The target was adenine phosphoribosyltransferase from Synechococcus sp.

Target sequence: MDLKTLIREIPDFPKPGILFRDYTTVLKDPQGWRYSIDRLTELIKPLEPTAIVGIESRGFILGAPLAYQLGLGFVPVRKPGKLPADTHSVEYELEYGSDRLEIHQDALAPGDRVVVVDDLIATGGTASATATLIDRCSATLAGFAFVIELEGLNGRDRLPEVPIISLVSYD

Starting nanobody, numbered sequentially along the chain: QVQLQESGGGLVQAGGSLRLSCKASGIIYGLDIYTWYRQAPGKERELVALIVNKNPINTVDSVKGRFTISRDNVQNTVYLEMNNLKPEDTAVYYCNADDNRESAMYWGQGTQVTVSS

Co-folded model of the target and the binder:
Amino acid sequence: MDLKTLIREIPDFPKPGILFRDYTTVLKDPQGWRYSIDRLTELIKPLEPTAIVGIESRGFILGAPLAYQLGLGFVPVRKPGKLPADTHSVEYELEYGSDRLEIHQDALAPGDRVVVVDDLIATGGTASATATLIDRCSATLAGFAFVIELEGLNGRDRLPEVPIISLVSYD
Amino acid sequence: QVQLQESGGGLVQAGGSLRLSCKASGIIYGLDIYTWYRQAPGKERELVALIVNKNPINTVDSVKGRFTISRDNVQNTVYLEMNNLKPEDTAVYYCNADDNRESAMYWGQGTQVTVSS
Repeated sequence: MDLKTLIREIPDFPKPGILFRDYTTVLKDPQGWRYSIDRLTELIKPLEPTAIVGIESRGFILGAPLAYQLGLGFVPVRKPGKLPADTHSVEYELEYGSDRLEIHQDALAPGDRVVVVDDLIATGGTASATATLIDRCSATLAGFAFVIELEGLNGRDRLPEVPIISLVSYD
Repeated sequence: QVQLQESGGGLVQAGGSLRLSCKASGIIYGLDIYTWYRQAPGKERELVALIVNKNPINTVDSVKGRFTISRDNVQNTVYLEMNNLKPEDTAVYYCNADDNRESAMYWGQGTQVTVSS
């Protein structure tokens, strides 16, 4: 299936000079959605994860059905103030400013193998910050999975040397 | 376009070894994930091993420790090293590659592996 025929392009979003790749048009297409989940499940399963971690908020949409299909638990990574119990927190740099991500301190344990999922990888900042959170839980990062990769932003360069799955890529 | 050509199949006695090759040609710069599948007569095709970027990964418990996937970037070839072969490894082996730039998936024609007891 050619997912690029389904992916919407939005110039100057959220800021001037950005060409945003919108996967929500894949989500609404029953065949595109099923293909995305089934293909990611097939590619993730060999990594032998014990849990799926999804990054707020679009990573939840992918992470939950992936965890369900694999028979695994789902662990959310969220922005500050959203999780109701004790958290690990990490700050990471953006082009303009910084941001933070959090995970529950008890979300993962030693011996857990985690695949991190999000809809898109761009600069790798959120994915890299999430890898730090997993390390603080003493879990093993088994890989990353994305629908969309923006290759021109070199996000892979910020990530650990683990498998990085992307279904489609753009410059 | 991309073409994948498998080679290295054949007849081997149980306990033997084979190395399968999958040579990629054409516009190959978007090829990011390579997979070996196998299909025995009357069975569904199964994923045997995959390589994501440069990270080899073995997938099925029945071949764990016996099969190894690797890649030669100079020759644009992916290998499946199969050791301690068993009759149940008898199948057609298919090379598959994902091109995430073209949003396309490519298949080789397959190579027969037959393991005699």

All structures and binding effects here are model predictions, and experiments might tell a different story.

The first trial, N100P+M105I, was predicted to be severely damaging. In the parent's CDR3, N100 hydrogen-bonded to the target's S166 and S169, lay against V168 and paired its backbone with that of S169, while binder M105 rested on target R39. The variant could not be placed reliably on the target. Proline lacks a backbone NH and may have disrupted the pairing, but either swap could have been responsible.

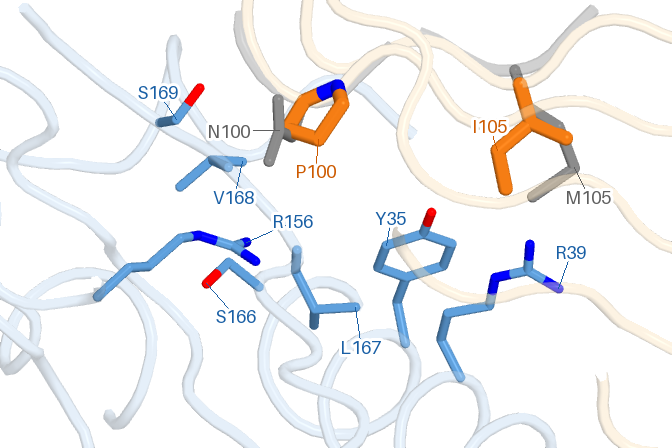
N100P+M105I near target R39 and S166 to S169, with old side chains in gray, new ones in orange and target residues in blue. Only one of the repeated predictions is pictured each time, with dashes for its possible hydrogen bonds; the text counts only contacts that most of the models share.

I33F was expected to reduce affinity sharply. The binder's I33, in CDR1, had touched L43 on a target helix, and with phenylalanine there was no dependable binding arrangement. Both side chains are hydrophobic, so the likely problem was fitting a broad, rigid ring into a space suited to isoleucine.

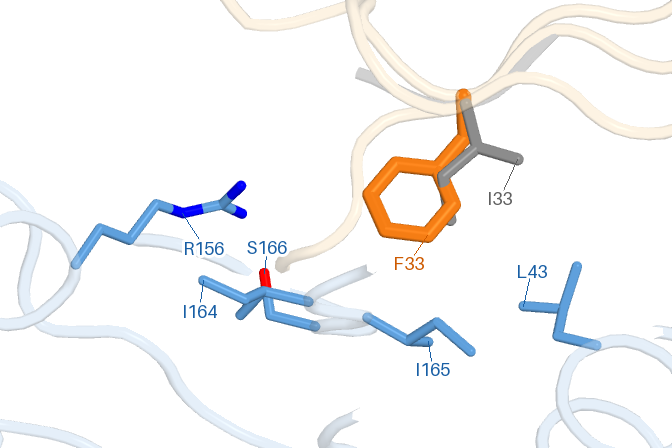
I33F laid onto the parent's pose, with target L43, I164 and I165.

With I57T, predicted binding was much weaker. I57 in CDR2 had nestled against the target's P46, L47 and P163, and the variant's position on the target was uncertain. Threonine keeps isoleucine's branching but is smaller and carries a hydroxyl, which probably made it a poor partner for this nonpolar patch.

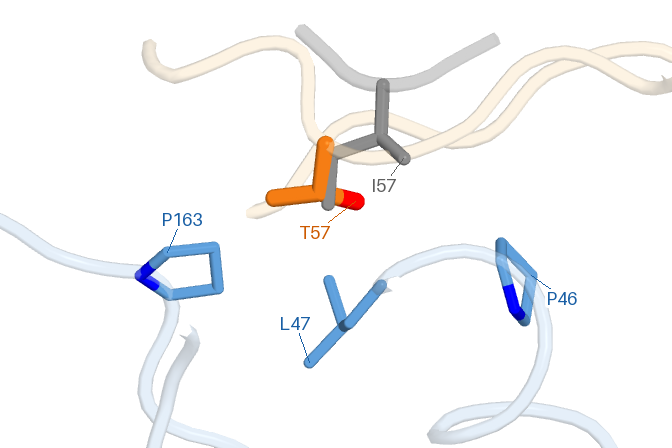
I57T laid onto the parent's pose, with target P46, L47 and P163.

N53S+S103D was predicted to destabilize the complex greatly. N53 in CDR2 had hydrogen-bonded to target R156 and the backbone of I164, whereas the shorter serine made no lasting contact. In CDR3, S103 had hydrogen-bonded to target D2. Aspartate still reached backbone groups at the target's N-terminus, but put a negative charge beside that acidic residue. The binder shifted, and its V52 and M105 lost their hold on the target. Lost hydrogen bonds and charge repulsion could both have contributed.

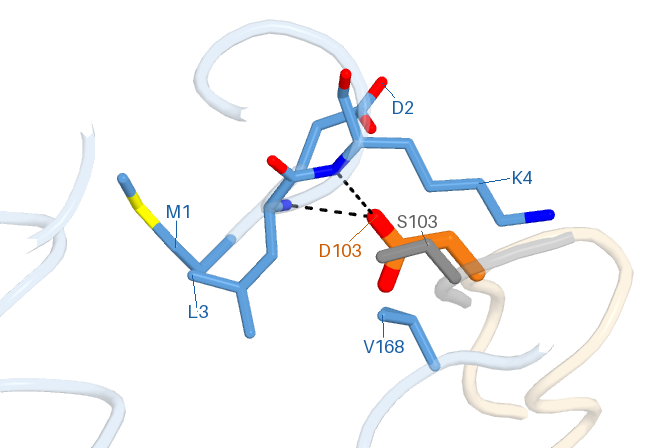
S103D with target M1 to K4 and V168.

The next trial, T59S+N100Y, was also expected to cause a steep drop in affinity. T59 in CDR2 had leaned on target P46, and serine lacks its methyl group. Tyrosine put a large ring where the binder's N100 had fitted against the target strand around S166 and S169. Crowding there was plausible, though with no trustworthy model of the complex, neither swap could be singled out.

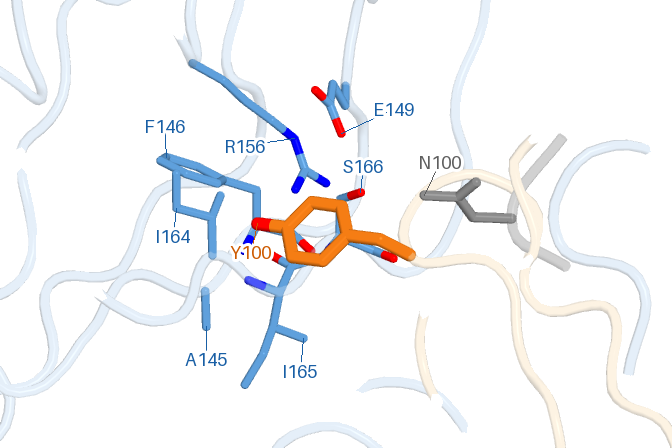
N100Y laid onto the parent's pose, with target E149, R156 and I164 to S166.

N100E+R101E was predicted to be highly damaging, and it too left the binder without a well-defined placement. The parent's R101 in CDR3 had formed salt bridges with target E151 and D171. The swaps replaced that positive charge and its neutral neighbor with acids, so repulsion from this acidic part of the target was a reasonable explanation for the pair's result.

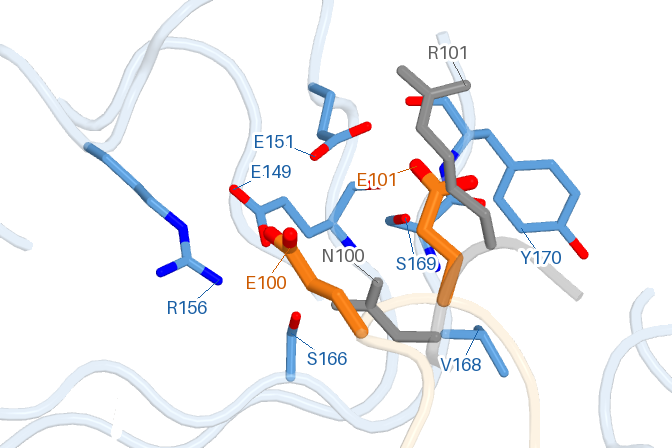
N100E+R101E laid onto the parent's pose, with target E149, E151, R156 and S169.

R101K+E102T was expected to enhance affinity, and it became the new parent. Lysine preserved arginine's salt bridges to target E151 and D171, along with the backbone hydrogen bond to K4. The binder's E102 had only grazed target D2, and threonine made no persistent contact. Nearby, binder S103 lost its contacts with target L3 and K4. Removing an acid near D2 may have eased repulsion, but the contacts showed no clear gain and the swaps were not tested separately.

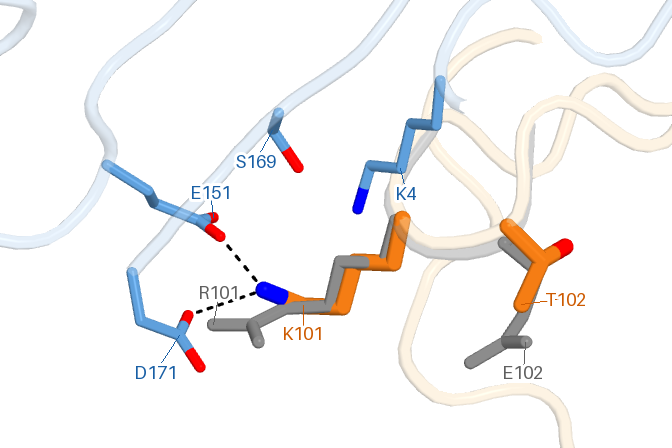
R101K+E102T with target K4, E151, S169 and D171.

Predicted binding was weaker with P56K. The CDR2 proline had no regular partner on this parent's target surface, while lysine reached target E161 without forming a salt bridge. Elsewhere, framework K64 lost its salt bridge to target E48, although binder D61 also escaped an unfavorable approach to that acid. Proline may have helped hold the loop in shape. The swap was dropped.

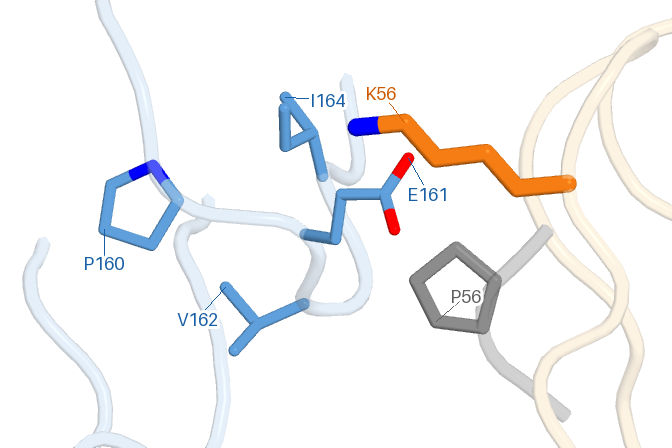
P56K with target P160, E161, V162 and I164, the old binder laid onto the new pose.

V52I was predicted to be advantageous and was carried forward. At this CDR2 position, valine and isoleucine both sat against the target's P163 and I165. The partners were unchanged, so the benefit may have come from an extra carbon filling the hydrophobic space more snugly while keeping the branched shape.

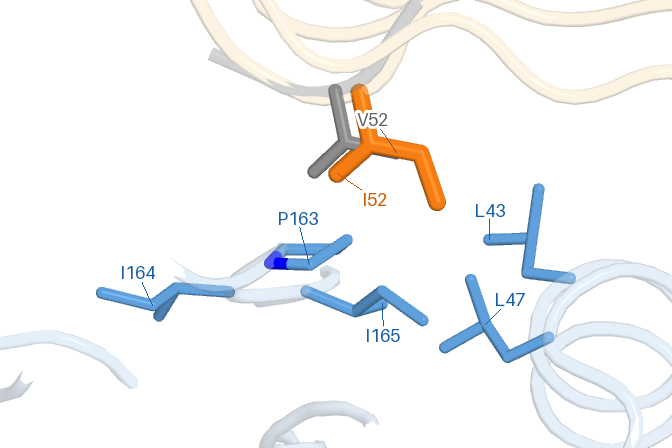
V52I with target L43, L47 and P163 to I165.

In the following trial, I52Y was expected to reduce affinity substantially. Tyrosine still touched target P163 and I165, and it also reached target L47 and hydrogen-bonded to the backbone of L43. However, binder N53 lost its hydrogen bond to the backbone of target I164, and binder P56 lost a contact it had by then made with P163. The ring probably displaced the surrounding loop, costing more than its new contacts repaid.

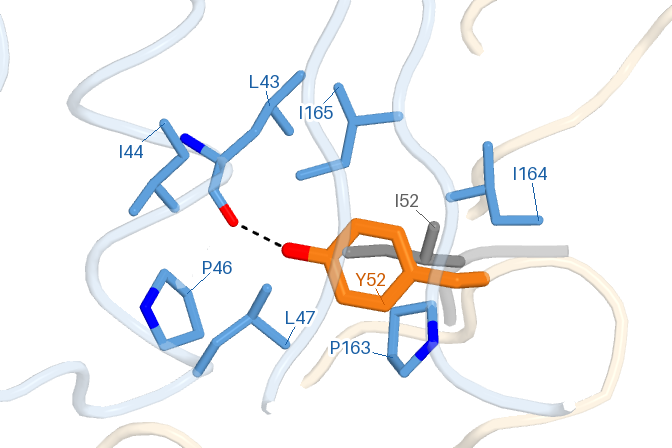
I52Y with target L43, P46, L47 and P163 to I165.

S103G was predicted to be tolerated, with essentially no change, and the parent was kept. The CDR3 serine had hydrogen-bonded to target D2 and touched K4, whereas glycine only brushed M1, Y35, L167 and V168. Binder I33, N55 and I57 gained contacts, while P56 and N100 gave some up. Either these adjustments compensated or the serine side chain had contributed little.

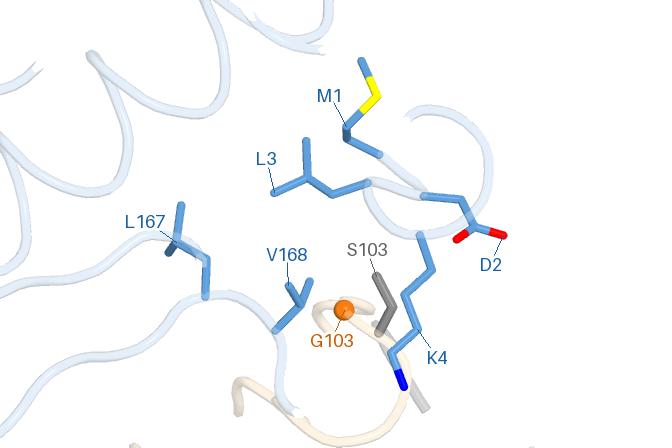
S103G with target M1 to K4, L167 and V168.

L50Q was predicted to destabilize the complex severely. The CDR2 leucine had lain against L43 and P46 on the target helix, and glutamine kept only a faint touch with them. Its polar amide found no hydrogen-bonding partner on the target, suggesting that this spot depended on close hydrophobic contact.

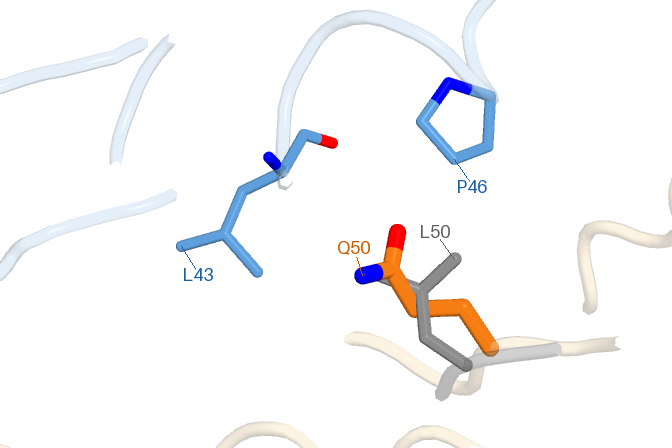
L50Q with target L43 and P46.

With N55F, predicted binding was stronger, and the variant took over as parent. The CDR2 asparagine had not consistently engaged the target, but phenylalanine spread across the target loop of E161, V162 and P163. Binder K54 gained a salt bridge to E161 and binder I57 settled against target P46 and L47, though binder P56 lost contact with P163. The ring seemed to cover unused surface and help seat its neighbors.

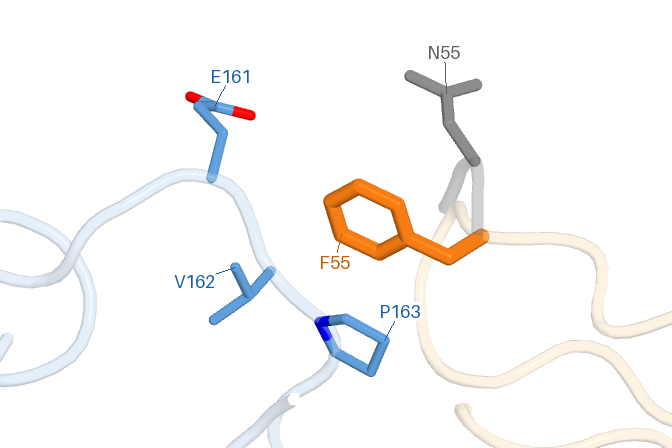
N55F with target E161, V162 and P163.

D32R was expected to reduce affinity. The CDR1 aspartate had formed a salt bridge with target R156. Arginine made salt bridges with target E149 and E151 instead, but brought its positive charge close to R156. Binder N53 also lost its grip on target I164, and binder T59 lost a hydrogen bond to the backbone of P46. The new charge pairs apparently could not offset the repulsion and the disturbance to CDR2.

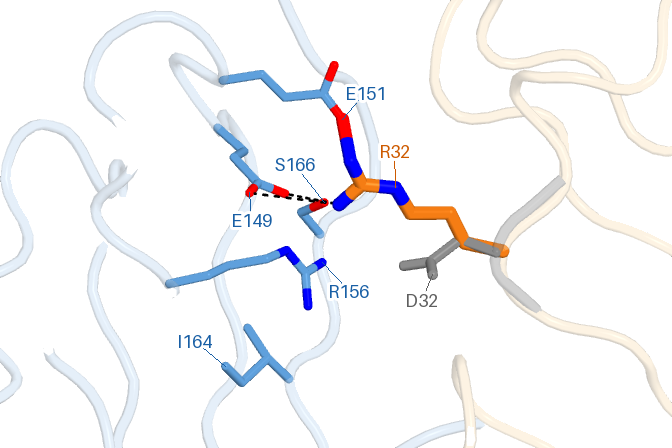
D32R with target E149, E151, R156, I164 and S166.

N100T was predicted to leave binding about the same and was not adopted. Threonine gave up the CDR3 asparagine's hydrogen bonds to target S166, but kept the hydrogen bonding to S169, including the backbone pairing, and touched L167 as well as V168. A small polar residue thus appeared sufficient. That fitted the earlier losses with proline, tyrosine and glutamate here, although each of those came with a second swap.

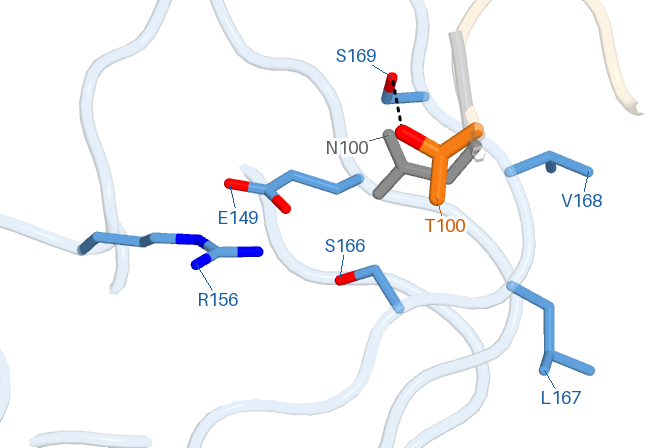
N100T with target E149, R156 and S166 to S169.

F55Y was predicted to be damaging. Tyrosine covered the same target residues as the parent's phenylalanine, E161 to P163, and added hydrogen bonds to E161 and the backbone of V162. The contacts alone did not explain the loss. One possibility was that taking the hydroxyl out of water cost more than those bonds returned.

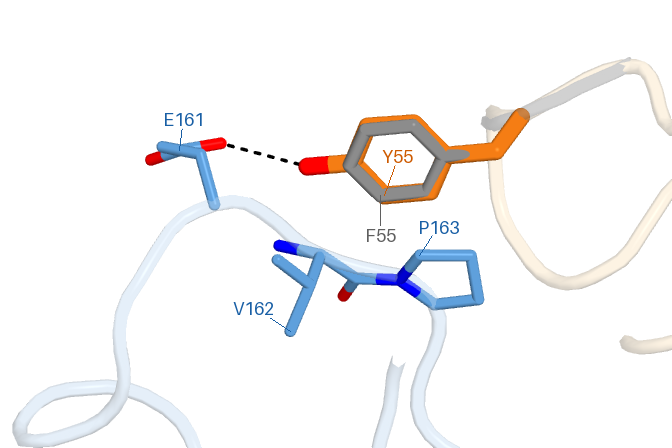
F55Y with target E161, V162 and P163.

Predicted binding was far weaker with L50S. The binder's leucine had rested on target P46, and serine no longer engaged the target. Binder T59 lost its contacts with target P46 and E48, although binder N96 gained a hydrogen bond to R39. Since both a long and a short polar replacement had fared badly, position 50 appeared to need hydrophobic bulk.

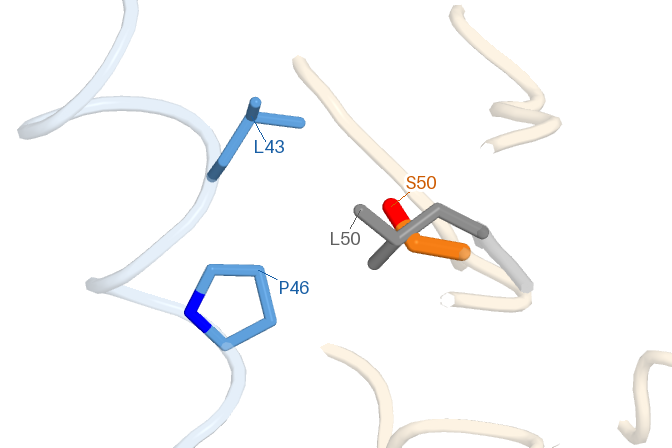
L50S with target L43 and P46.

N53I was expected to reduce affinity greatly. The CDR2 asparagine had lain against target I164 and hydrogen-bonded to its backbone, whereas isoleucine merely skimmed R156. Binder T59 also traded its hydrogen bond to target P46 for a simple contact and lost touch with E48. Isoleucine's side chain cannot hydrogen-bond, and the serine tried earlier alongside S103D was probably too short, so asparagine seemed to offer both the chemistry and the reach.

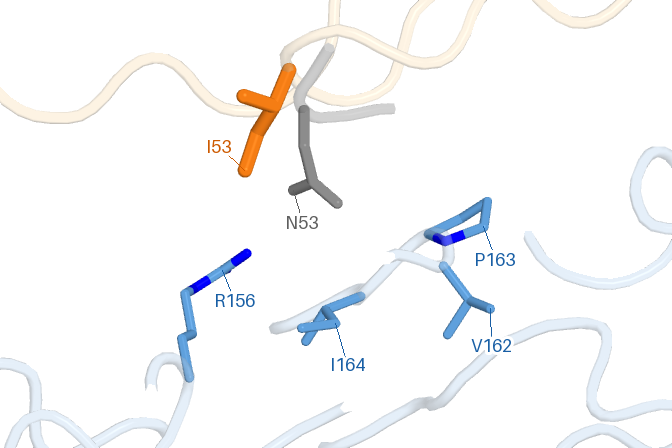
N53I with target R156 and V162 to I164.

The best design overall combined V52I+N55F+R101K+E102T. Its predicted binding was much stronger than that of the starting nanobody, and its interface was modelled with confidence.

Final sequence: QVQLQESGGGLVQAGGSLRLSCKASGIIYGLDIYTWYRQAPGKERELVALIINKFPINTVDSVKGRFTISRDNVQNTVYLEMNNLKPEDTAVYYCNADDNKTSAMYWGQGTQVTVSS

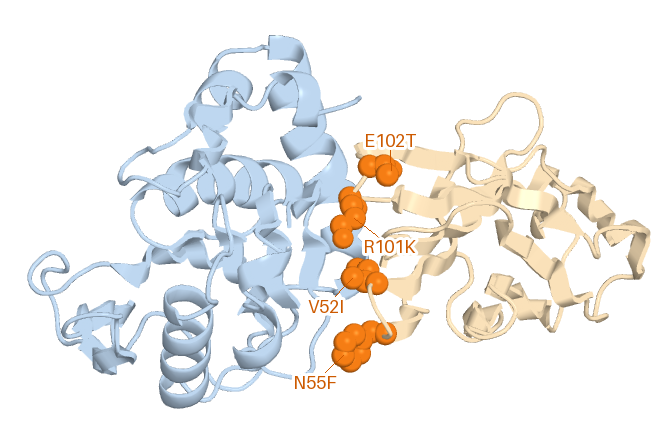
The whole final complex, with the target in pale blue, the binder in pale orange and the side chains that differ from the start as orange spheres.

Taken together, the predictions favored a closely fitted hydrophobic surface against the target's L43, P46, L47, P163 and I165. On the binder, that meant leucine at 50 and isoleucine at 33, 52 and 57, with phenylalanine at 55 covering the target loop from E161 to P163. Aromatic rings at 33 or 52, polar replacements at 50 or 57 and an added hydroxyl at 55 were all disfavored, as was lysine in place of P56.

Around that surface, the predictions favored binder N53 bonded to the backbone of target I164, a small polar residue at 100 beside target S169, an acid at 32 facing target R156 and a positive charge at 101 facing target E151 and D171. Binder position 103 accepted glycine, while designs with an acid at 102 or 103, near target D2, did less well in paired swaps. Binder Y37, D98 and M105 met the target helix at R39 and E42, though none was tested alone. Above all, the predictions favored preserving the fit of CDR2, since swaps that added contacts while unseating it were expected to weaken binding.